# Shaping a minibinder against a UPF0033 domain

How can a small helical protein cover a surface where greasy and charged groups lie side by side? The target, a UPF0033 domain-containing protein from Hyphomicrobiales, presents leucines and prolines among aspartates and lysines. A binder has to shield the hydrocarbon from water without stranding the charges.

Target sequence: MENHRQLISDQENTPVYDLRGLKCPLPVLKTRNRLEKMASGALLWVEATDPLSGIDLPHFCVQEGHSLIAQEREGTLHRFLIRRK

Starting binder, 93 residues: SPERRARMKKYFKKFKELVDAGDDKAAKKLLSKMSIEDLSAFSVYAQSAMLAALGAEEDIEDQIDEIYEAYMERFGDLYDKMHSLLVEVLDDR

A model of the two together, with the target as the first chain:
Amino acid sequence: MENHRQLISDQENTPVYDLRGLKCPLPVLKTRNRLEKMASGALLWVEATDPLSGIDLPHFCVQEGHSLIAQEREGTLHRFLIRRK
Amino acid sequence: SPERRARMKKYFKKFKELVDAGDDKAAKKLLSKMSIEDLSAFSVYAQSAMLAALGAEEDIEDQIDEIYEAYMERFGDLYDKMHSLLVEVLDDR
Repeated sequence: MENHRQLISDQENTPVYDLRGLKCPLPVLKTRNRLEKMASGALLWVEATDPLSGIDLPHFCVQEGHSLIAQEREGTLHRFLIRRK
Repeated sequence: SPERRARMKKYFKKFKELVDAGDDKAAKKLLSKMSIEDLSAFSVYAQSAMLAALGAEEDIEDQIDEIYEAYMERFGDLYDKMHSLLVEVLDDR
């Protein structure tokens, strides 16, 4: 019942993994490594500027079973809110 | 899916042959025929295949920078072409 409010609070306190300026495959590789160190259910914002990140990160999440909670784009910046499986 | 992965393997082999032959228009046309889902799978498959050719393993945390340097040394031209053409195809849609 409190999960909705906890998710909002978690989003506000969610760490941001800055992968801007990195070209593929680095954003996916580094995101995988970072998520492996996190607890199940924990949230991570990932920021990337490689244009392919817009299709690579969502596909990675589906492949690995993570949840893509949100995806935002502003110009070349892609932001992905990922919940670790 | 195993079927999609097998299809991506065939597509990547063909794509590499076209790029190696300098036929960028045919390489782009190959990508243009793919669905968004297939383009995503192709992009990830191709990158994984190039990493695998370097002997890179999935748990490469403390070697990522070195592996990236080797990746760009060996596959930089192919990667840059693939990246450019994928972006063009995505932008066309």

All structures and binding outcomes here come from computation, not measurement. Each variant makes one change to the baseline, the best binder so far.

## The target's helices and adjoining loop

Binder Ala41, in helix 3, only grazes target His59. Would you estimate that Ala41 to Gln strengthens, weakens or preserves binding?

Result: Weakens, by this estimate. The complex cannot be modelled reliably, but the longer side chain may lack room.

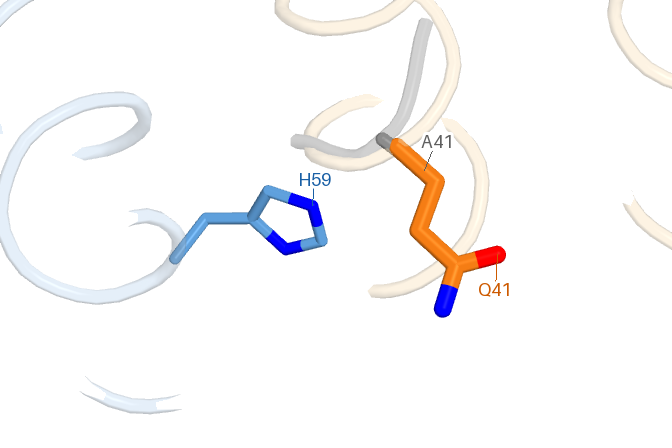
Ala41 to Gln near target His59, with the old side chain gray, the new one orange and target residues blue. In every panel, a dashed line is a polar contact in that particular model; only those that persist from model to model count as bonds in the text.

Binder Glu61, in helix 4, rests against target Lys37 and forms a salt bridge with it. Would you expect Glu61 to Gln to destabilise the complex?

Result: Yes, it is predicted to be less stable. No dependable binding arrangement emerges. Glutamine is similar in size but neutral, which suggests that the charge matters.

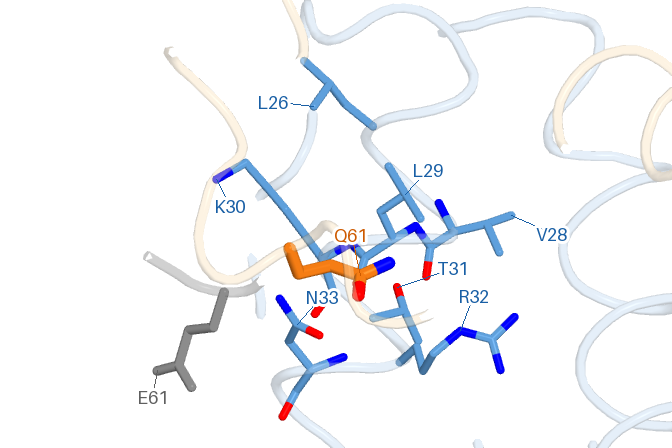
Glu61 to Gln, overlaid on the baseline pose, near target Leu29, Lys30 and Asn33.

Binder Tyr68, also in helix 4, lies against target Leu26. Does the Tyr68 to Leu variant bind more tightly than the baseline?

Result: No, less tightly, as predicted by the model. Its placement is uncertain; leucine may fail to replace the ring's reach and broad face.

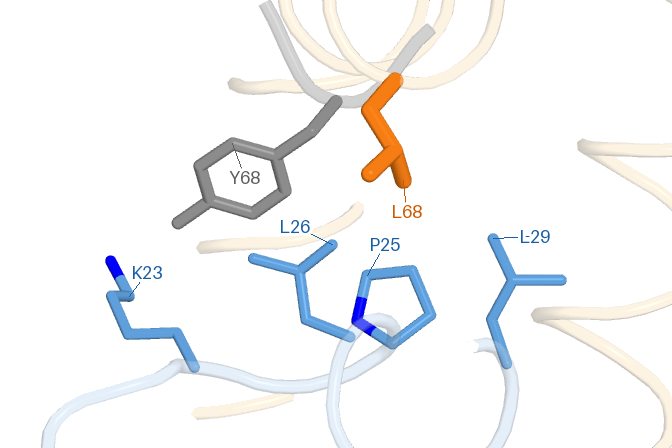
Tyr68 to Leu beside target Pro25 and Leu26.

Binder Ala41 still makes only glancing contact with target His59. What is your estimate for Ala41 to Glu: stronger, weaker or unchanged binding?

Result: Weaker, by this estimate, with no trustworthy geometry. Neutral glutamine also loses here, so size is a likelier cause than charge.

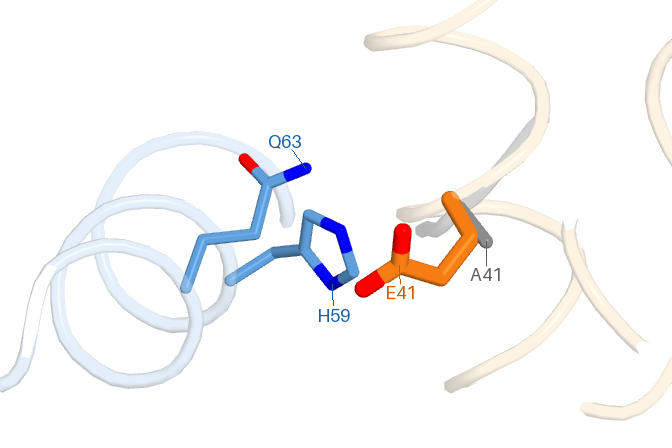
Ala41 to Glu, overlaid on the baseline pose, near target His59 and Gln63.

Binder Leu86, late in helix 4, meets target Leu52. Would Leu86 to Lys destabilise the complex?

Result: Yes, destabilisation is predicted. The binder's position is unresolved, but a charge probably sits poorly against the target's nonpolar leucine.

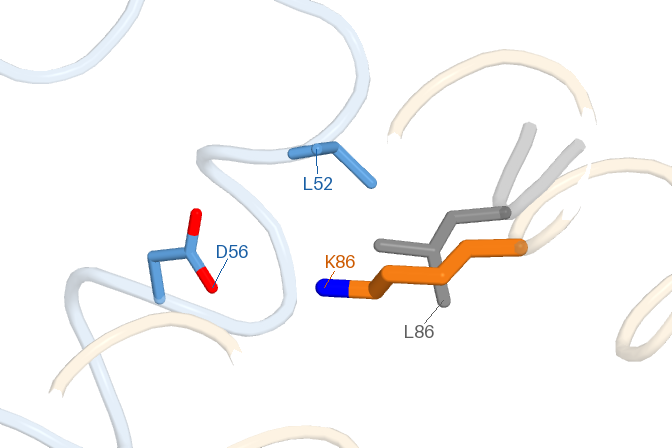
Leu86 to Lys near target Leu52 and Asp56.

Binder Glu61 pairs with target Lys37. Does Glu61 to Asp, which shortens the acid by one carbon, give tighter binding than the baseline?

Result: No, predicted binding is looser. The shorter acid may reach its partner less easily in this baseline, though the modelled complex is too uncertain to tell.

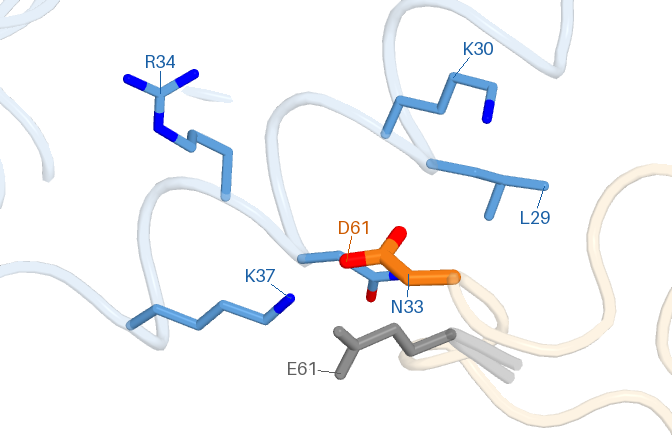
Glu61 to Asp, overlaid on the baseline pose, near target Asn33 and Lys37.

Binder Tyr79, in helix 4, touches Cys24 in a target loop and hydrogen-bonds to its backbone. Does Tyr79 to His strengthen, weaken or preserve binding?

Result: Strengthens it greatly, by this estimate, and the variant becomes the baseline. His79 makes the same contacts, so these alone do not explain the gain. Its smaller ring may let the proteins settle together while keeping the hydrogen bond.

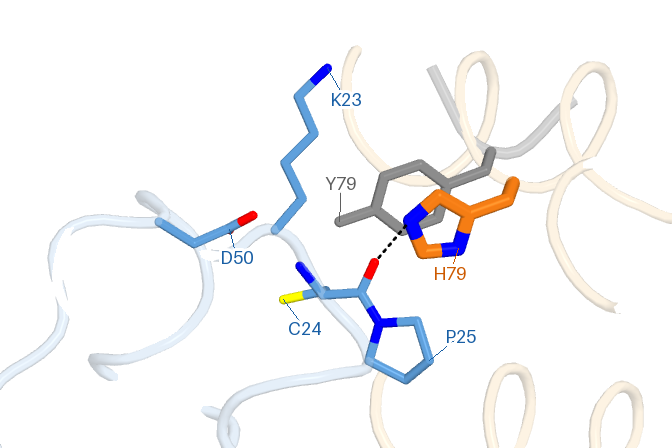
Tyr79 to His beside target Cys24, Pro25 and Asp50.

## Along binder helices 3 and 4

With His79 in place, binder Ala41 still just brushes target His59. Would you expect Ala41 to Leu to destabilise the complex?

Result: Yes, the predicted loss is large. Leu41 does pack against target His59, so added contact is no guarantee of improvement. Amide, acid and hydrocarbon all lose here, pointing to a need for a small residue.

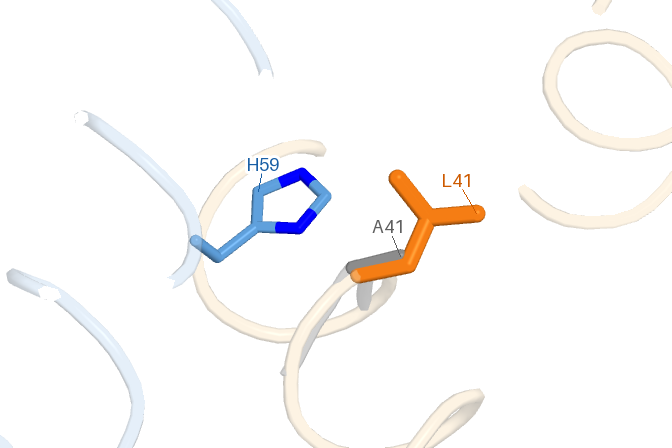
Ala41 to Leu beside target His59.

Binder Ile64, in helix 4, now touches target Leu29, Lys30 and Asn33. Does the Ile64 to Val variant bind more tightly?

Result: No, about as tightly in the prediction, and Ile64 stays. Val64 keeps target Leu29 and Lys30, while both it and binder Glu61 lose target Asn33. That contact apparently contributes little.

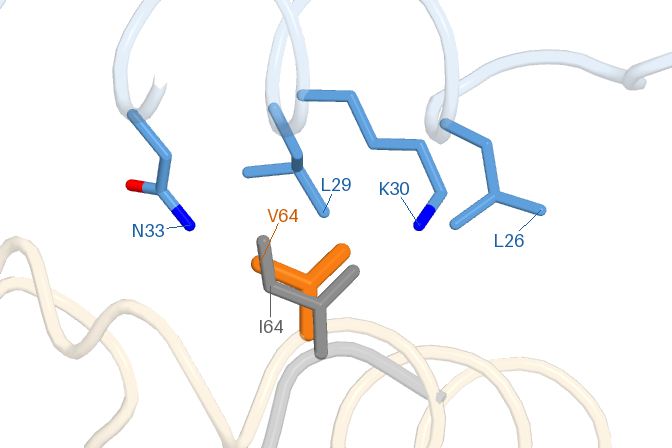
Ile64 to Val among target Leu29, Lys30 and Asn33.

Binder Val44, in helix 3, sits against target Asp56 and His59. Would you estimate that Val44 to Met strengthens, weakens or preserves binding?

Result: Roughly preserves it, by this estimate, and Val44 stays. Methionine keeps both partners and adds target Val28 and Phe60. The cost of ordering a flexible chain may offset the extra packing.

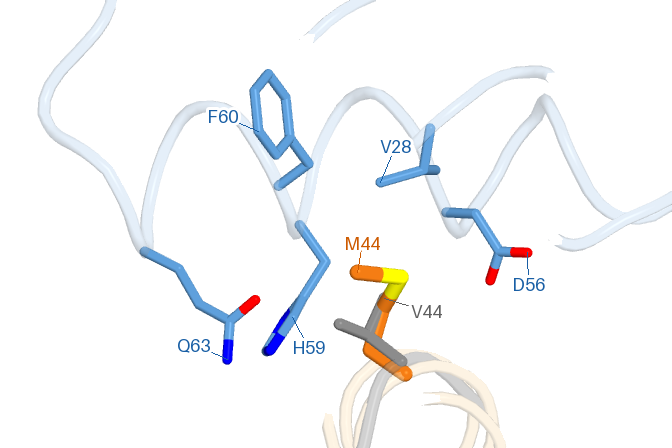
Val44 to Met among target Val28, Asp56, His59 and Phe60.

Would Val44 to Lys, placing a positive charge where the binder meets target Asp56 and His59, destabilise the complex?

Result: Yes, severely, according to the prediction, and no reliable fit is found. Since the long methionine is tolerated, burying a charge is the likely problem, despite the nearby acid.

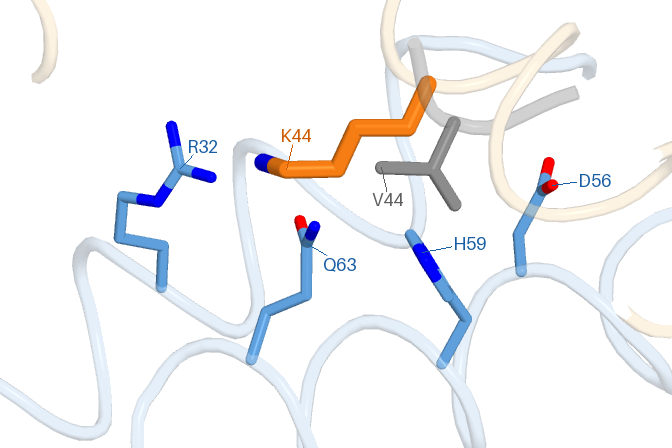
Val44 to Lys near target Arg32, Asp56 and His59.

Binder Tyr71, in helix 4, leans on target Pro25. Does the Tyr71 to Arg variant bind more tightly than the baseline?

Result: No, it is predicted to bind far less tightly. Arg71 still touches target Pro25 and adds a hydrogen bond to the neighbouring Cys24 backbone. However, target Asp56 loses its packing with binder Val44 and its hydrogen bond with binder Gln47, which probably outweighs the local gain.

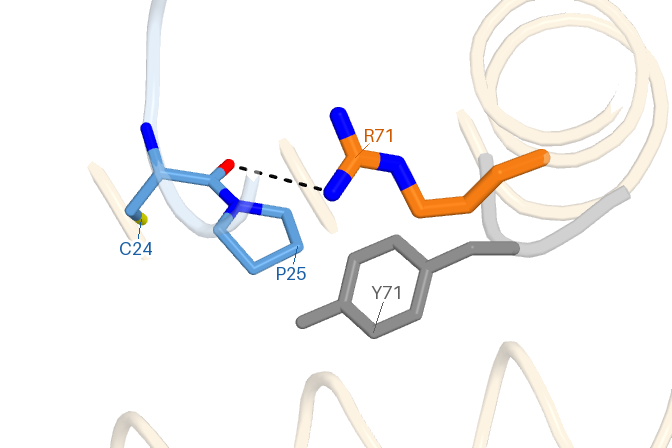
Tyr71 to Arg beside target Cys24 and Pro25.

In the His79 baseline, binder Glu61 touches target Asn33 and forms a salt bridge with target Lys37. Does Glu61 to Asp strengthen, weaken or preserve binding here?

Result: Roughly preserves it, by this estimate, and Glu61 stays. Aspartate retains both contacts. The same change hurts the starting design, so a better-seated binder may be more forgiving of a short acid.

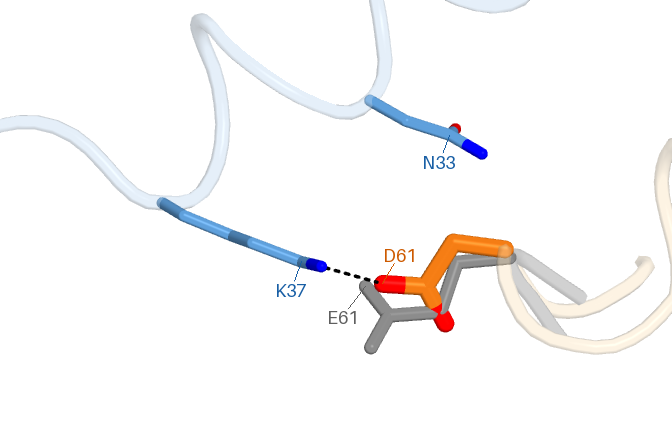
Glu61 to Asp beside target Asn33 and Lys37.

Binder Leu90, near the end of helix 4, contacts target Ile55. Would you expect Leu90 to Phe to destabilise the complex?

Result: Yes, computed stability falls. Phe90 still meets target Ile55, but binder Ser40 no longer does, suggesting that the bulky ring disturbs their shared packing.

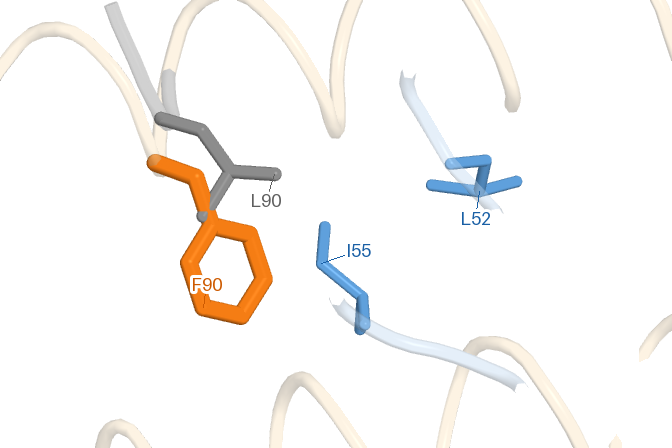
Leu90 to Phe near target Leu52 and Ile55.

Binder Leu51, in helix 3, spans target Pro25 and Leu29. Does the Leu51 to Tyr variant bind more tightly?

Result: No, modelled binding is much weaker. Tyr51 keeps only target Leu29, while binder Gln47 gains contact with target Cys24. The long, polar-tipped ring may push the helix out of its preferred position.

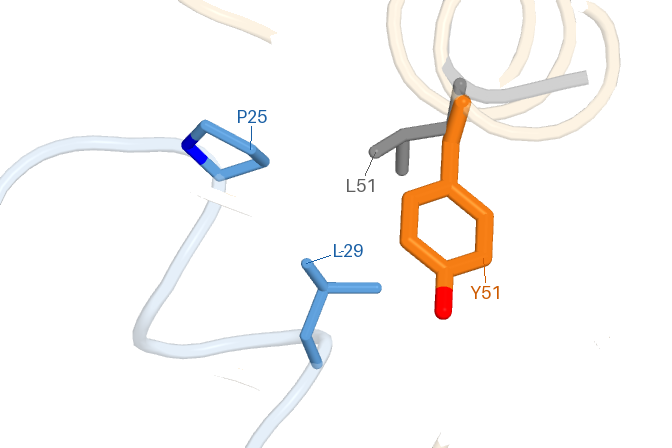
Leu51 to Tyr beside target Pro25 and Leu29.

Binder Ser43, in helix 3, hydrogen-bonds to target Asp56. What is your estimate for Ser43 to Asn: stronger, weaker or unchanged binding?

Result: Far weaker, by this estimate. Asn43 keeps the bond, but binder Val44 loses its packing on target Asp56. Binder Gln47 loses its hydrogen bond to that acid and now touches target Cys24. The larger amide probably crowds this cluster.

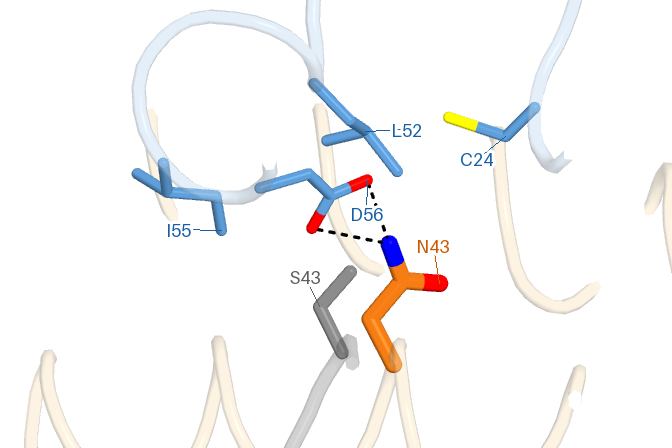
Ser43 to Asn near target Cys24, Ile55 and Asp56.

Binder Leu86 rests on target Leu52. Would Leu86 to Ile destabilise the complex?

Result: No, predicted stability is about the same, and Leu86 stays. Isoleucine keeps the contact. Taken with the lysine variant, this suggests that nonpolar character matters more than branching.

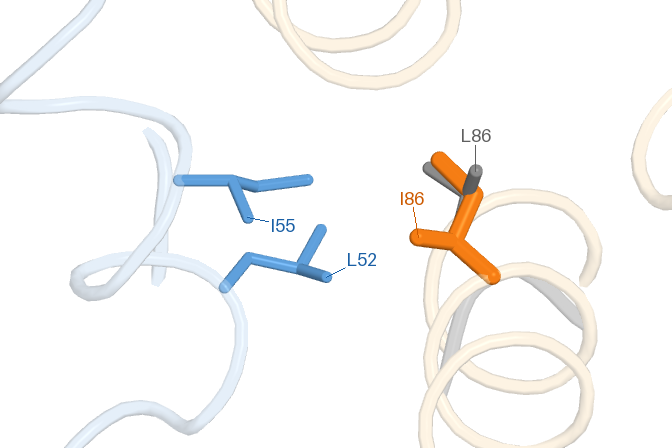
Leu86 to Ile near target Leu52 and Ile55.

## Around target Pro25 and Leu29

Binder Asp59, in the loop between helices 3 and 4, has no consistent partner on the target. Does the Asp59 to Tyr variant bind more tightly than the baseline?

Result: Yes, it is predicted to bind more tightly, and it becomes the baseline. Tyr59 hydrogen-bonds to the backbone of target Leu29 and lies against target Leu29 and Arg32. Binder Gln47 and Leu51 lose touch with target Pro25, but the new anchor appears to more than compensate.

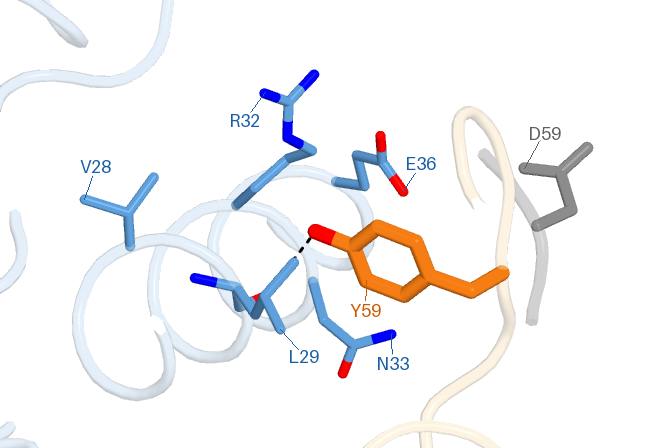
Asp59 to Tyr near target Leu29, Arg32 and Asn33.

Binder Tyr71 still covers target Pro25. Would you expect Tyr71 to Leu to destabilise the complex?

Result: Yes, the complex is predicted to be less stable. Leu71 keeps the proline contact, but its neighbours adjust: binder Gln47 gains target Cys24 and Pro25, and binder His83 trades target Pro51 for Cys24. As arginine also loses here, a flat aromatic face probably suits the proline best.

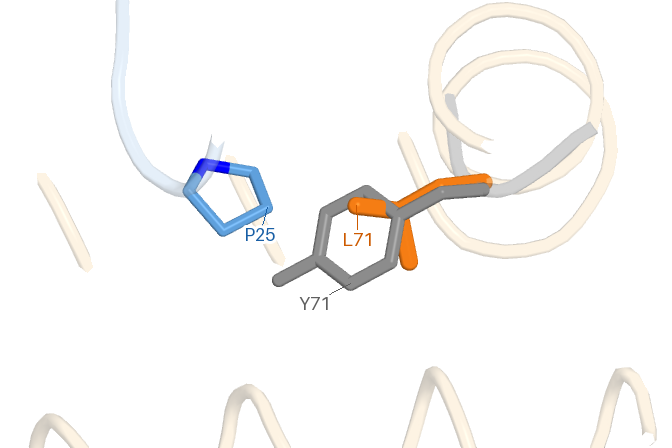
Tyr71 to Leu beside target Pro25.

## The whole interface

The best design carries Tyr79 to His and Asp59 to Tyr. It is predicted to bind far better than the start, and its interface is modelled with confidence.

Final binder: SPERRARMKKYFKKFKELVDAGDDKAAKKLLSKMSIEDLSAFSVYAQSAMLAALGAEEYIEDQIDEIYEAYMERFGDLHDKMHSLLVEVLDDR

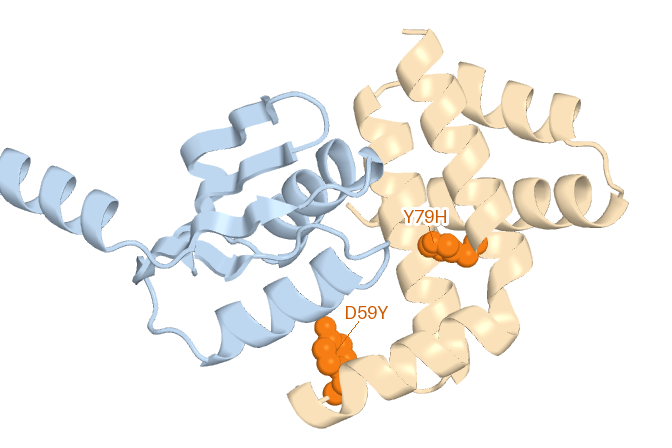
The final complex, with the target pale blue, the binder pale orange and the changed side chains, Tyr59 and His79, as orange spheres.

The predictions favor rings that both pack against the target and hydrogen-bond to its backbone: binder His79 at target Cys24, and binder Tyr59 at target Leu29. They also favor aromatic side chains at binder positions 68 and 71, over target Pro25 and Leu26, and medium-sized nonpolar ones at binder positions 44, 51, 64, 86 and 90. Among these, 44, 64 and 86 tolerate conservative changes.

For polar contacts, they favor binder Ser43 and Gln47 bonding together to target Asp56, and an acid at binder position 61 facing target Lys37. Binder His83 also bonds to target Asp50, though no variant tests its importance.

The predictions argue against enlarging binder Ala41 or Ser43, putting lysine at binder positions 44 or 86, or replacing binder Leu51 or Leu90 with an aromatic ring. They reward a new contact only when it is worth more than what it disturbs elsewhere.